How does a small helical protein grip a surface that mixes oily side chains, polar groups and exposed backbone? Nonpolar atoms gain from being covered, but any polar group buried along with them gives up water and needs a new partner. That was the problem posed by a site on a four helix bundle protein from Bacteroidota, whose sequence here may represent a single domain.

The target: MATIQSFEDLKVWQKSRILCNEIFDLITTGKFSKDFALVDQINKSSGSVMDNIAEGFGRMGNKEFINFLTYTYGSALECKSQLYRALDRKYMSKEKSEELFDLIEEIKKMTNALISYLGHSDLKGQKFKVRDNKKG

The starting binder, a 63-residue miniprotein: DEEEEKLRKILEKYVLIFIVLWAVFGFTEEELIKLFKKVSDSLDEEGLKIFVEIVKEFEKEIQ

Structure prediction before any mutation:
Amino acid sequence: MATIQSFEDLKVWQKSRILCNEIFDLITTGKFSKDFALVDQINKSSGSVMDNIAEGFGRMGNKEFINFLTYTYGSALECKSQLYRALDRKYMSKEKSEELFDLIEEIKKMTNALISYLGHSDLKGQKFKVRDNKKG
Amino acid sequence: DEEEEKLRKILEKYVLIFIVLWAVFGFTEEELIKLFKKVSDSLDEEGLKIFVEIVKEFEKEIQ
């Protein structure tokens, strides 16, 4: 675990993947599946959370990665807003909505933390090496 | 002074490492608290004040 070599290694991406799977399960069953306009919107916004992390990771330099992480943050907010509409339309239980809101909040905070790290880092080409604590 | 600034830079690196451990490697709050305690146990009162100050600065930035 000296380096991160692919976007699949990023915890924030893995959490976003979980979000996308949860959204898929919601939009393919019950009343939610018949609300075609909302289904289309939330499928796109949740996918953008996940995909912008992967695309930003593939770009050169911290500034470009930060730009894409900003898109992830915005897409997470959009997805949350759409989940409020799903909740109001009774497409999911209150308990399920709280689970998804917590997951989205975690993704948002992780995304902001990563943006902060990249803004303070000058580790070109070695974005995520963790130093030995012994060195200080 | 110079020694305080050297300590501040070291502690800033630790906080950046904690951020990576959380957001990239998925360390839990409990795991991060254990690491924070290991670093803070090696600090005197002034060092601990600096460490807490740096943590608060980063918490504001990432909220």
């Amino acid at each position: 675990m000296a380096t991160i070599q692919s976007f699949e290694d990023l915890k924030v991406w893995q959490k976003s993947r979980i979000l996308c799977n949860e959204i898929f399960d919601l939009i393919t069953t019950g009343k939610f599946s018949k609300d075609f306009a909302l289904v289309d919107q939330i499928n796109k916004s949740s996918g953008s959370v996940m995909d912008n992390i992967a695309e930003g990771f593939g770009r050169m330099g911290n500034k470009e990665f930060i730009n894409f992480l900003t898109y992830t943050y915005g897409s997470a907010l959009e997805c949350k807003s759409q989940l409020y509409r799903a909740l109001d339309r009774k497409y999911m239980s209150k308990e399920k909505s709280e689970e998804l809101f917590d997951l989205i909040e975690e993704i948002k905070k992780m995304t902001n933390a990563l943006i902060s790290y990249l803004g303070h880092s000058d580790l070109k080409g070695q974005k995520f090496k963790v130093r030995d604590n012994k060195k200080g | 002074d110079e020694e305080e600034e050297k300590l501040r830079k070291i502690l800033e690196k630790y906080v950046l490492i904690f951020i990576v451990l959380w957001a990239v490697f998925g360390f839990t709050e409990e795991e991060l608290i254990k690491l924070f305690k290991k670093v803070s146990d090696s600090l005197d009162e002034e060092g601990l004040k600096i460490f807490v100050e740096i943590v608060k600065e980063f918490e504001k930035e990432i909220q």

All the structures and binding effects described here were computed, and none was measured.

The binder's first helix supplied most of the starting interface. Its Leu16, Ile19, Val20 and Trp22 lay along a target helix, over the stretch from Lys109 to His120, while its Ala23, Val24 and Phe25 met the target's N-terminal region. Phe58, Glu61 and Ile62, on the binder's third helix, also reached that target helix. Each variant was built on the reference, meaning the best design so far, and compared with it.

The takeaway for Val24His was that predicted binding deteriorated. In the first helix, Val24 had rested against the target's Ile4, Leu10 and Phe128 and formed a backbone-to-backbone hydrogen bond with its Lys11. The variant could not be placed on the target with confidence, so its contacts were unknown. A larger, polar ring was probably a poor match for those hydrophobic neighbors.

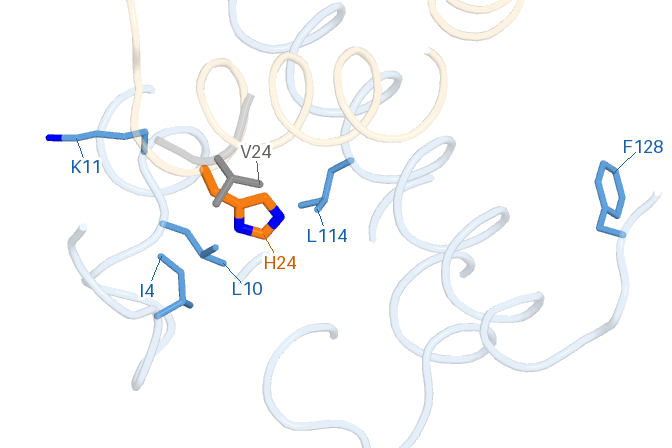
Val24His near the target's Ile4, Leu10, Lys11 and Phe128, with the old side chain in gray, the new one in orange and target residues in blue. Each close-up shows one of several predicted models, with close polar atoms joined by dashes; the discussion ignores those that don't recur across predictions.

If Ala23Pro was introduced, modelled binding weakened sharply. Ala23 had touched the target's Met110, and its backbone had hydrogen-bonded to that of the target's Val12. No reliable complex emerged with proline. This residue lacks an amide hydrogen and tends to distort helices, so it may have bent the very segment that paired with the target's main chain.

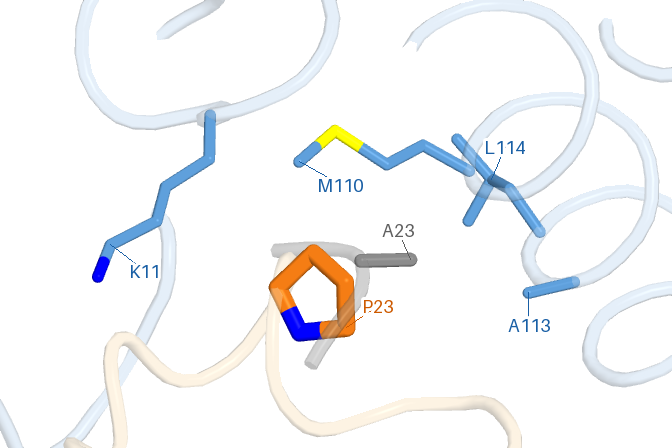
Ala23Pro beside the target's Lys11, Met110, Ala113 and Leu114.

What Val24Pro + Phe25Trp did to computed binding was weaken it greatly. The pair replaced both the valine bonded to the target's Lys11 and the ring lying against its Met1, Ile4 and Val130, and the binding geometry became uncertain. Backbone strain from proline was a plausible cause, though the bulkier tryptophan could also have contributed.

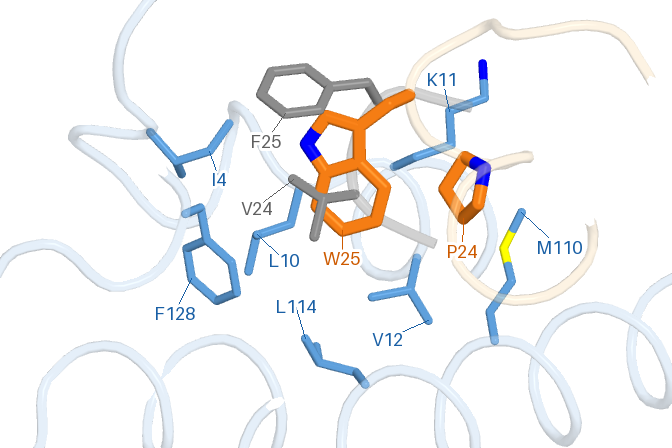
Val24Pro + Phe25Trp laid onto the earlier design's pose, with the target's Ile4, Leu10, Lys11 and Phe128.

For Val20Phe + Val24Glu, the upshot was poorer predicted binding. Val20, also in the first helix, had leaned on the target's Tyr117. With no dependable model of the new interface, the suspect on chemical grounds was glutamate, a charge placed where valine had met hydrophobic side chains. The phenylalanine's own effect could not be separated out.

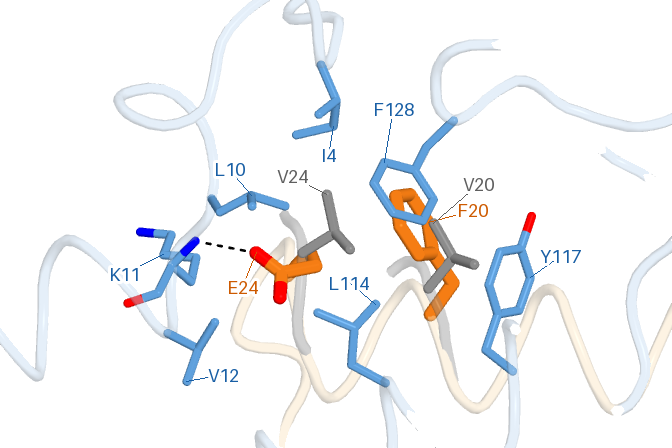
Val20Phe + Val24Glu among the target's Ile4, Leu10, Tyr117 and Phe128.

With Ile10Val + Trp22Glu in the binder, binding was expected to weaken. Ile10 had made no lasting contact with the target, whereas Trp22 had covered its Lys109, Met110 and Ala113. The variant's position was unresolved. Losing a broad nonpolar face seemed the likelier explanation, despite the nearby lysine, but trimming Ile10 might have affected the binder's own fold.

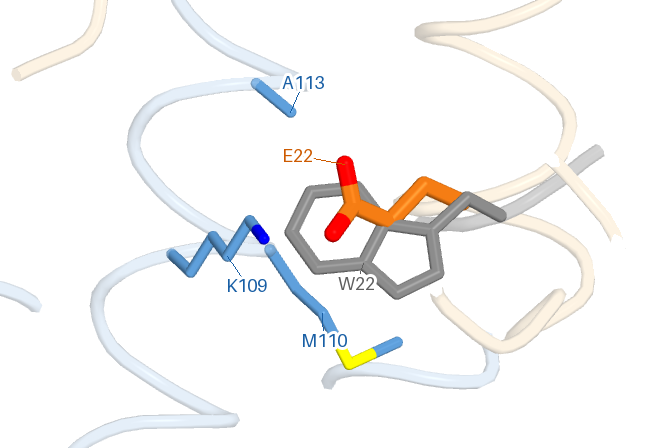
Trp22Glu, from Ile10Val + Trp22Glu, facing the target's Lys109, Met110 and Ala113.

The effect of Leu21Met + Val24Ile was to weaken modelled binding. Leu21 had sat against the target's Val130, and Val24 against its Ile4, Leu10 and Phe128. Both replacements kept a hydrophobic character, yet no trustworthy arrangement was found. Shape apparently mattered too, whether the trouble was isoleucine's extra carbon or methionine's flexibility.

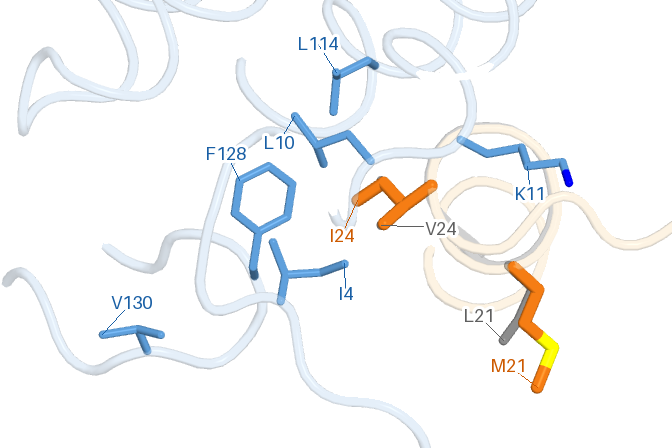
Leu21Met + Val24Ile with the target's Ile4, Leu10, Phe128 and Val130.

The verdict on Tyr14Arg + Ala23Phe was that computed binding deteriorated. Tyr14, in the first helix, had only grazed the target's Asn133 and Gly136, while Ala23 had been close enough to pair backbones with its Val12. A phenyl ring may not have fitted in place of that methyl group. The docking was too uncertain to confirm this, and the arginine was not tested alone.

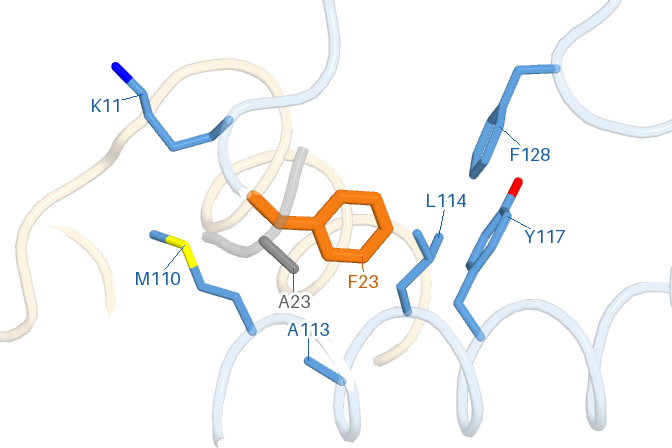
Ala23Phe, from Tyr14Arg + Ala23Phe, near the target's Met110, Ala113, Leu114 and Tyr117.

If Tyr14Ser + Leu16Tyr was introduced, predicted binding weakened. Leu16 had nestled against the target's Tyr117 and His120, and Tyr14 had been peripheral. Here too the complex was poorly defined. A rigid ring might have crowded the leucine's spot, or serine might have made the helix less stable. The starting design remained the reference.

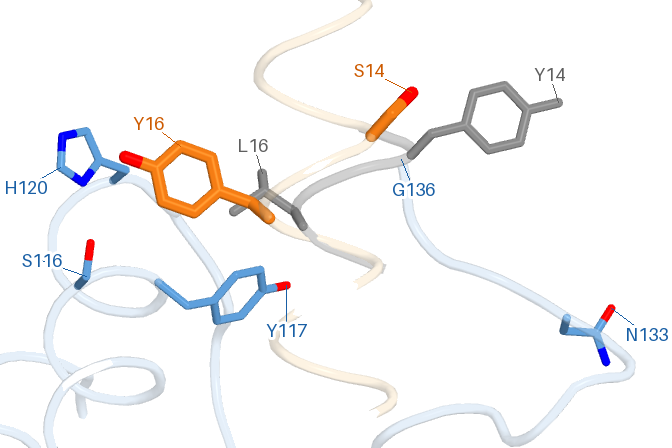
Tyr14Ser + Leu16Tyr with the target's Tyr117, His120, Asn133 and Gly136.

What Trp22Phe did to modelled binding was strengthen it. Phenylalanine met the same target residues as tryptophan had, Lys109, Met110 and Ala113, so the contacts alone did not explain the gain. Perhaps the smaller ring settled more easily onto the methionine, the alanine and the lysine's hydrocarbon stem. This variant became the reference.

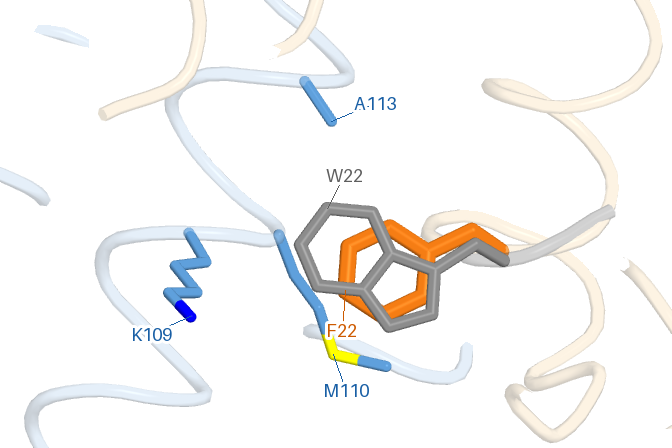
Trp22Phe against the target's Lys109, Met110 and Ala113.

The takeaway for Val20Tyr + Phe25Tyr was that predicted binding improved. In the reference, Val20 had touched the target's Tyr117 and Phe128, and Tyr20 kept only Tyr117. Phe25 had lain against the target's Ala2 and Ile4. Tyr25 held on to both, reached Met1 and formed a hydrogen bond to the backbone of Ala2.

Nearby, the binder's Leu21 and Phe27 also picked up the target's Met1, and its Ala23 picked up Ala113. A firmer hold on the target's N-terminus was a reasonable interpretation, although neither tyrosine could be credited individually. Both were carried into the new reference.

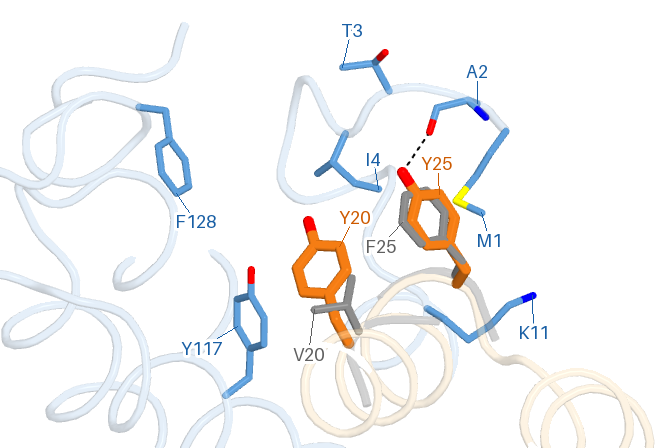
Val20Tyr + Phe25Tyr with the target's Met1, Ala2, Ile4, Tyr117 and Phe128.

With Gln63Asn in the binder, binding was expected to stay about the same. Gln63, the C-terminal residue, had only brushed the target's Lys109 and Asn112, and the shorter asparagine brushed just Lys109. So loose a contact presumably had little to lose. The edit was not kept.

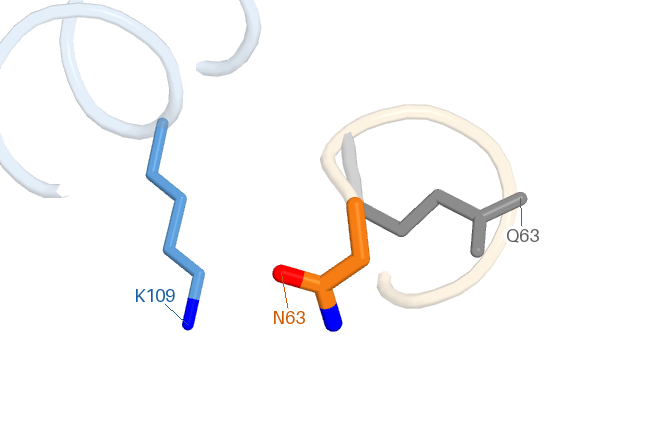
Gln63Asn near the target's Lys109.

The effect of Glu12Met was to leave computed binding essentially as it was. At this position in the first helix, neither side chain stayed in touch with the target. Trading a charge for a hydrophobic group apparently offered nothing without a surface to cover, and the reference kept its glutamate.

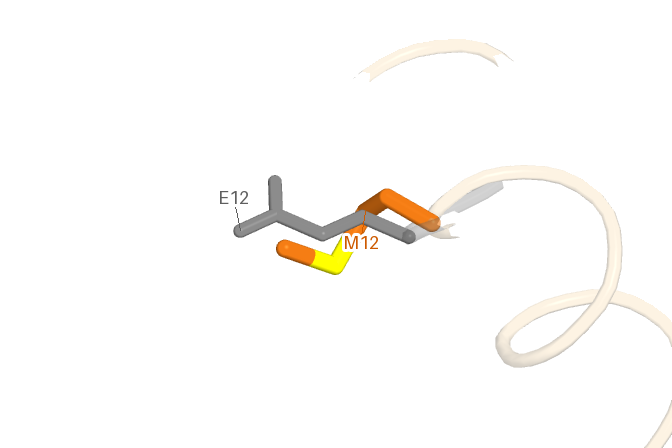
Glu12Met, with no target residue close enough to be drawn.

For Phe58Ile, the upshot was that predicted binding held steady. From the third helix, Phe58 had pressed on the target's His120, whereas isoleucine only skimmed its Ser116. Meanwhile the binder's Ile19 gained contact with Ser116, and its Ala23 lost the target's Ala113. Either these shifts roughly cancelled or the ring had contributed little. The reference was unchanged.

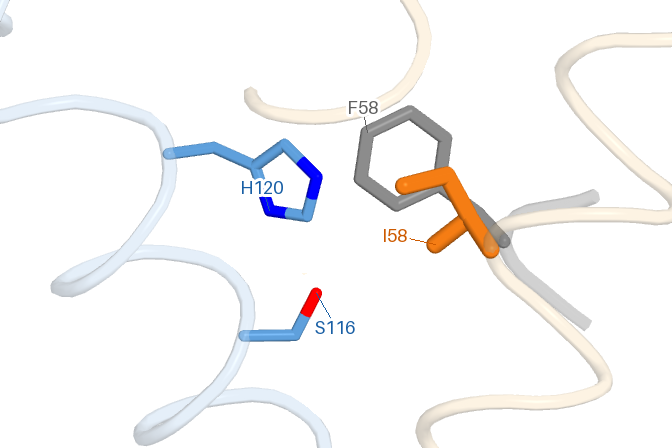
Phe58Ile beside the target's Ser116 and His120.

If Tyr20Asp was introduced, modelled binding weakened drastically. Aspartate still touched the target's Tyr117, just as tyrosine had, so the difference probably lay in the chemistry of the contact. Valine and tyrosine could both offer that ring a nonpolar surface. A short carboxylate offered very little, would be costly to shield from water and is also a poor helix former.

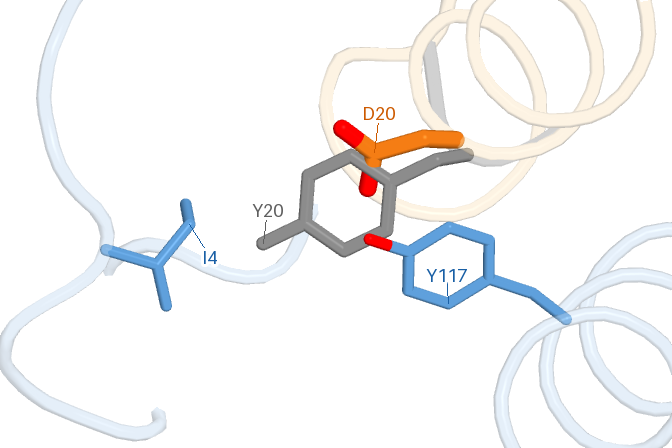
Tyr20Asp with the target's Ile4 and Tyr117.

What Glu61Asp did to computed binding was weaken it. Glu61, in the third helix, had rested on the target's Ser116 and hydrogen-bonded to it. Aspartate made only glancing contact with the target's Asn112, Ser116 and His120, and the binder's Ile62 lost its hold on Asn112. The charge was the same, suggesting that the missing methylene left it short of its partner.

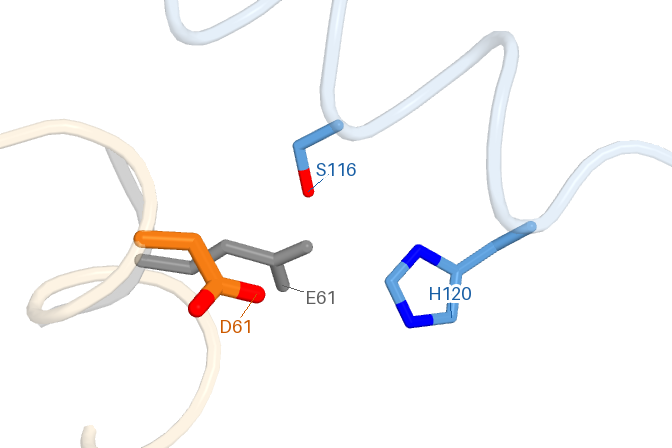
Glu61Asp near the target's Ser116 and His120.

The verdict on Glu61Lys was that predicted binding deteriorated. Lysine gave up the target's Ser116 and instead lay against its His120, forming a hydrogen bond there. The binder's Glu12 also gained a salt bridge to the target's Lys124, and its Ile62 reached Lys109. These additions evidently did not compensate. Both replacements at position 61 had lost the bond to Ser116, which pointed to its value, and glutamate stayed.

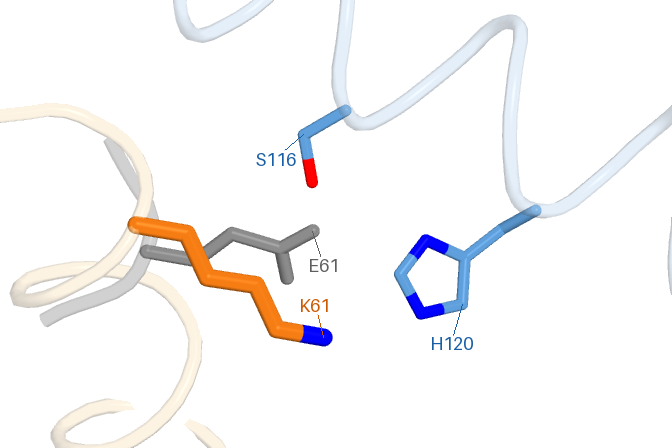
Glu61Lys near the target's Ser116 and His120.

With Phe22Tyr in the binder, binding was expected to remain about level. Tyrosine covered the target's Lys109, Met110 and Ala113 as phenylalanine had, and its hydroxyl found no steady hydrogen bond. The six-membered ring they share seemed to do the work, and the reference retained phenylalanine.

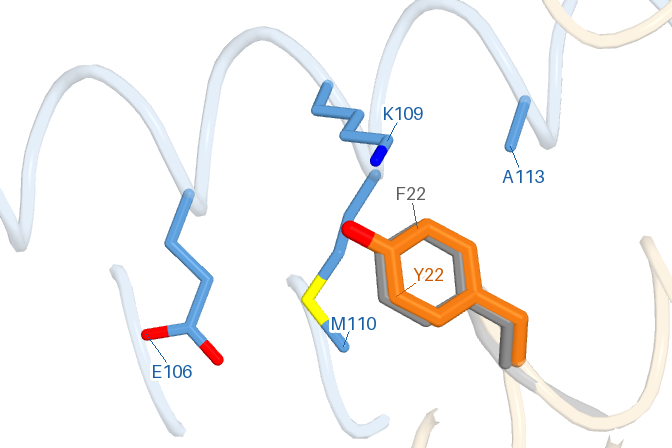
Phe22Tyr with the target's Glu106, Lys109, Met110 and Ala113.

The effect of Phe22Trp, which restored the original residue, was to weaken modelled binding. Tryptophan again met the target's Lys109, Met110 and Ala113, but the binder's neighboring Ala23 lost contact with Ala113 and Leu114. A new backbone hydrogen bond from the binder's Gln63 to the target's Asn112 did not make up the difference. The larger indole may have propped the helix slightly away, which would fit the better showing of both smaller rings.

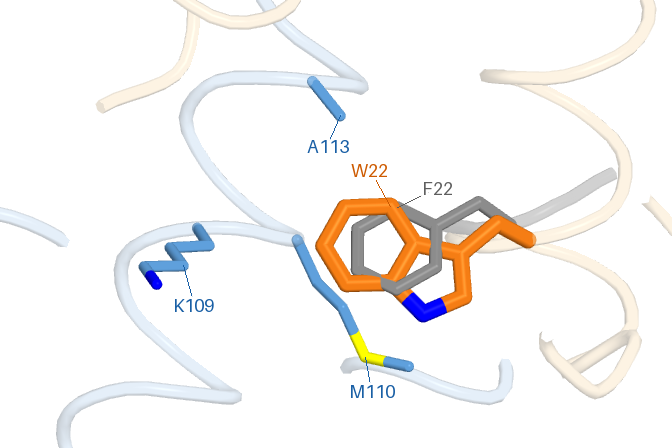
Phe22Trp against the target's Lys109, Met110 and Ala113.

The takeaway for Ile19Phe was that predicted binding improved. From the first helix, Ile19 had touched the target's Ala113, and phenylalanine extended across both Ala113 and Ser116. The binder's Glu61 no longer rested on Ser116, but kept its hydrogen bond to it and added one to the target's His120. The binder's Ala23 lost contact with Ala113. The small side chains on this part of the target plausibly left room for a ring, and the new polar contact may have helped. This variant became the reference.

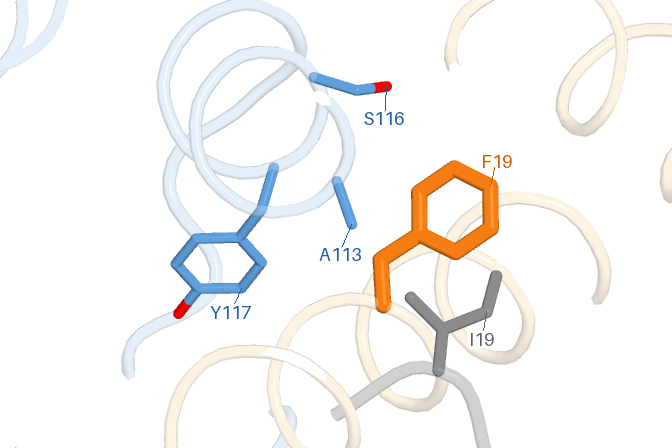
Ile19Phe over the target's Ala113, Ser116 and Tyr117.

That design was the best overall, carrying Ile19Phe + Val20Tyr + Trp22Phe + Phe25Tyr. Its interface was modelled with confidence, and it was predicted to bind far better than the starting design.

The final binder: DEEEEKLRKILEKYVLIFFYLFAVYGFTEEELIKLFKKVSDSLDEEGLKIFVEIVKEFEKEIQ

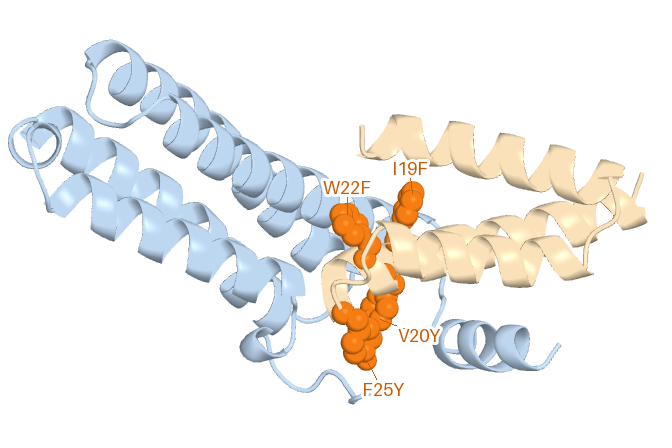
The whole final complex, with the target in pale blue, the binder in pale orange and the side chains that differ from the start as orange spheres.

For this target, the predictions favored a first helix with aromatic side chains around a compact center. That center was the binder's Ala23 and Val24, whose backbones paired with the target's Val12 and Lys11, and every variant that altered either fared worse. Around it, they favored phenylalanine at binder position 19 over the target's Ala113 and Ser116, and phenylalanine or tyrosine at 22 against its Lys109, Met110 and Ala113. Tyrosines at 20 and 25 were favored as a pair, one meeting the target's Tyr117 and the other bonding to its N-terminal backbone. Leu16 and Leu21 supplied hydrophobic contacts on the flanks, though neither was tested alone.

On the third helix, the predictions favored glutamate at 61, with the reach and chemistry to hydrogen-bond to the target's Ser116. Binder positions 12, 58 and 63 tolerated the edits tried. The choices to avoid, by these same predictions, were proline at 23, histidine at 24, aspartate at 20, tryptophan at 22, and aspartate or lysine at 61. On the weaker evidence of paired edits, they also argued against bulk at 23, proline or extra size at 24, and an acidic side chain at 22 or 24.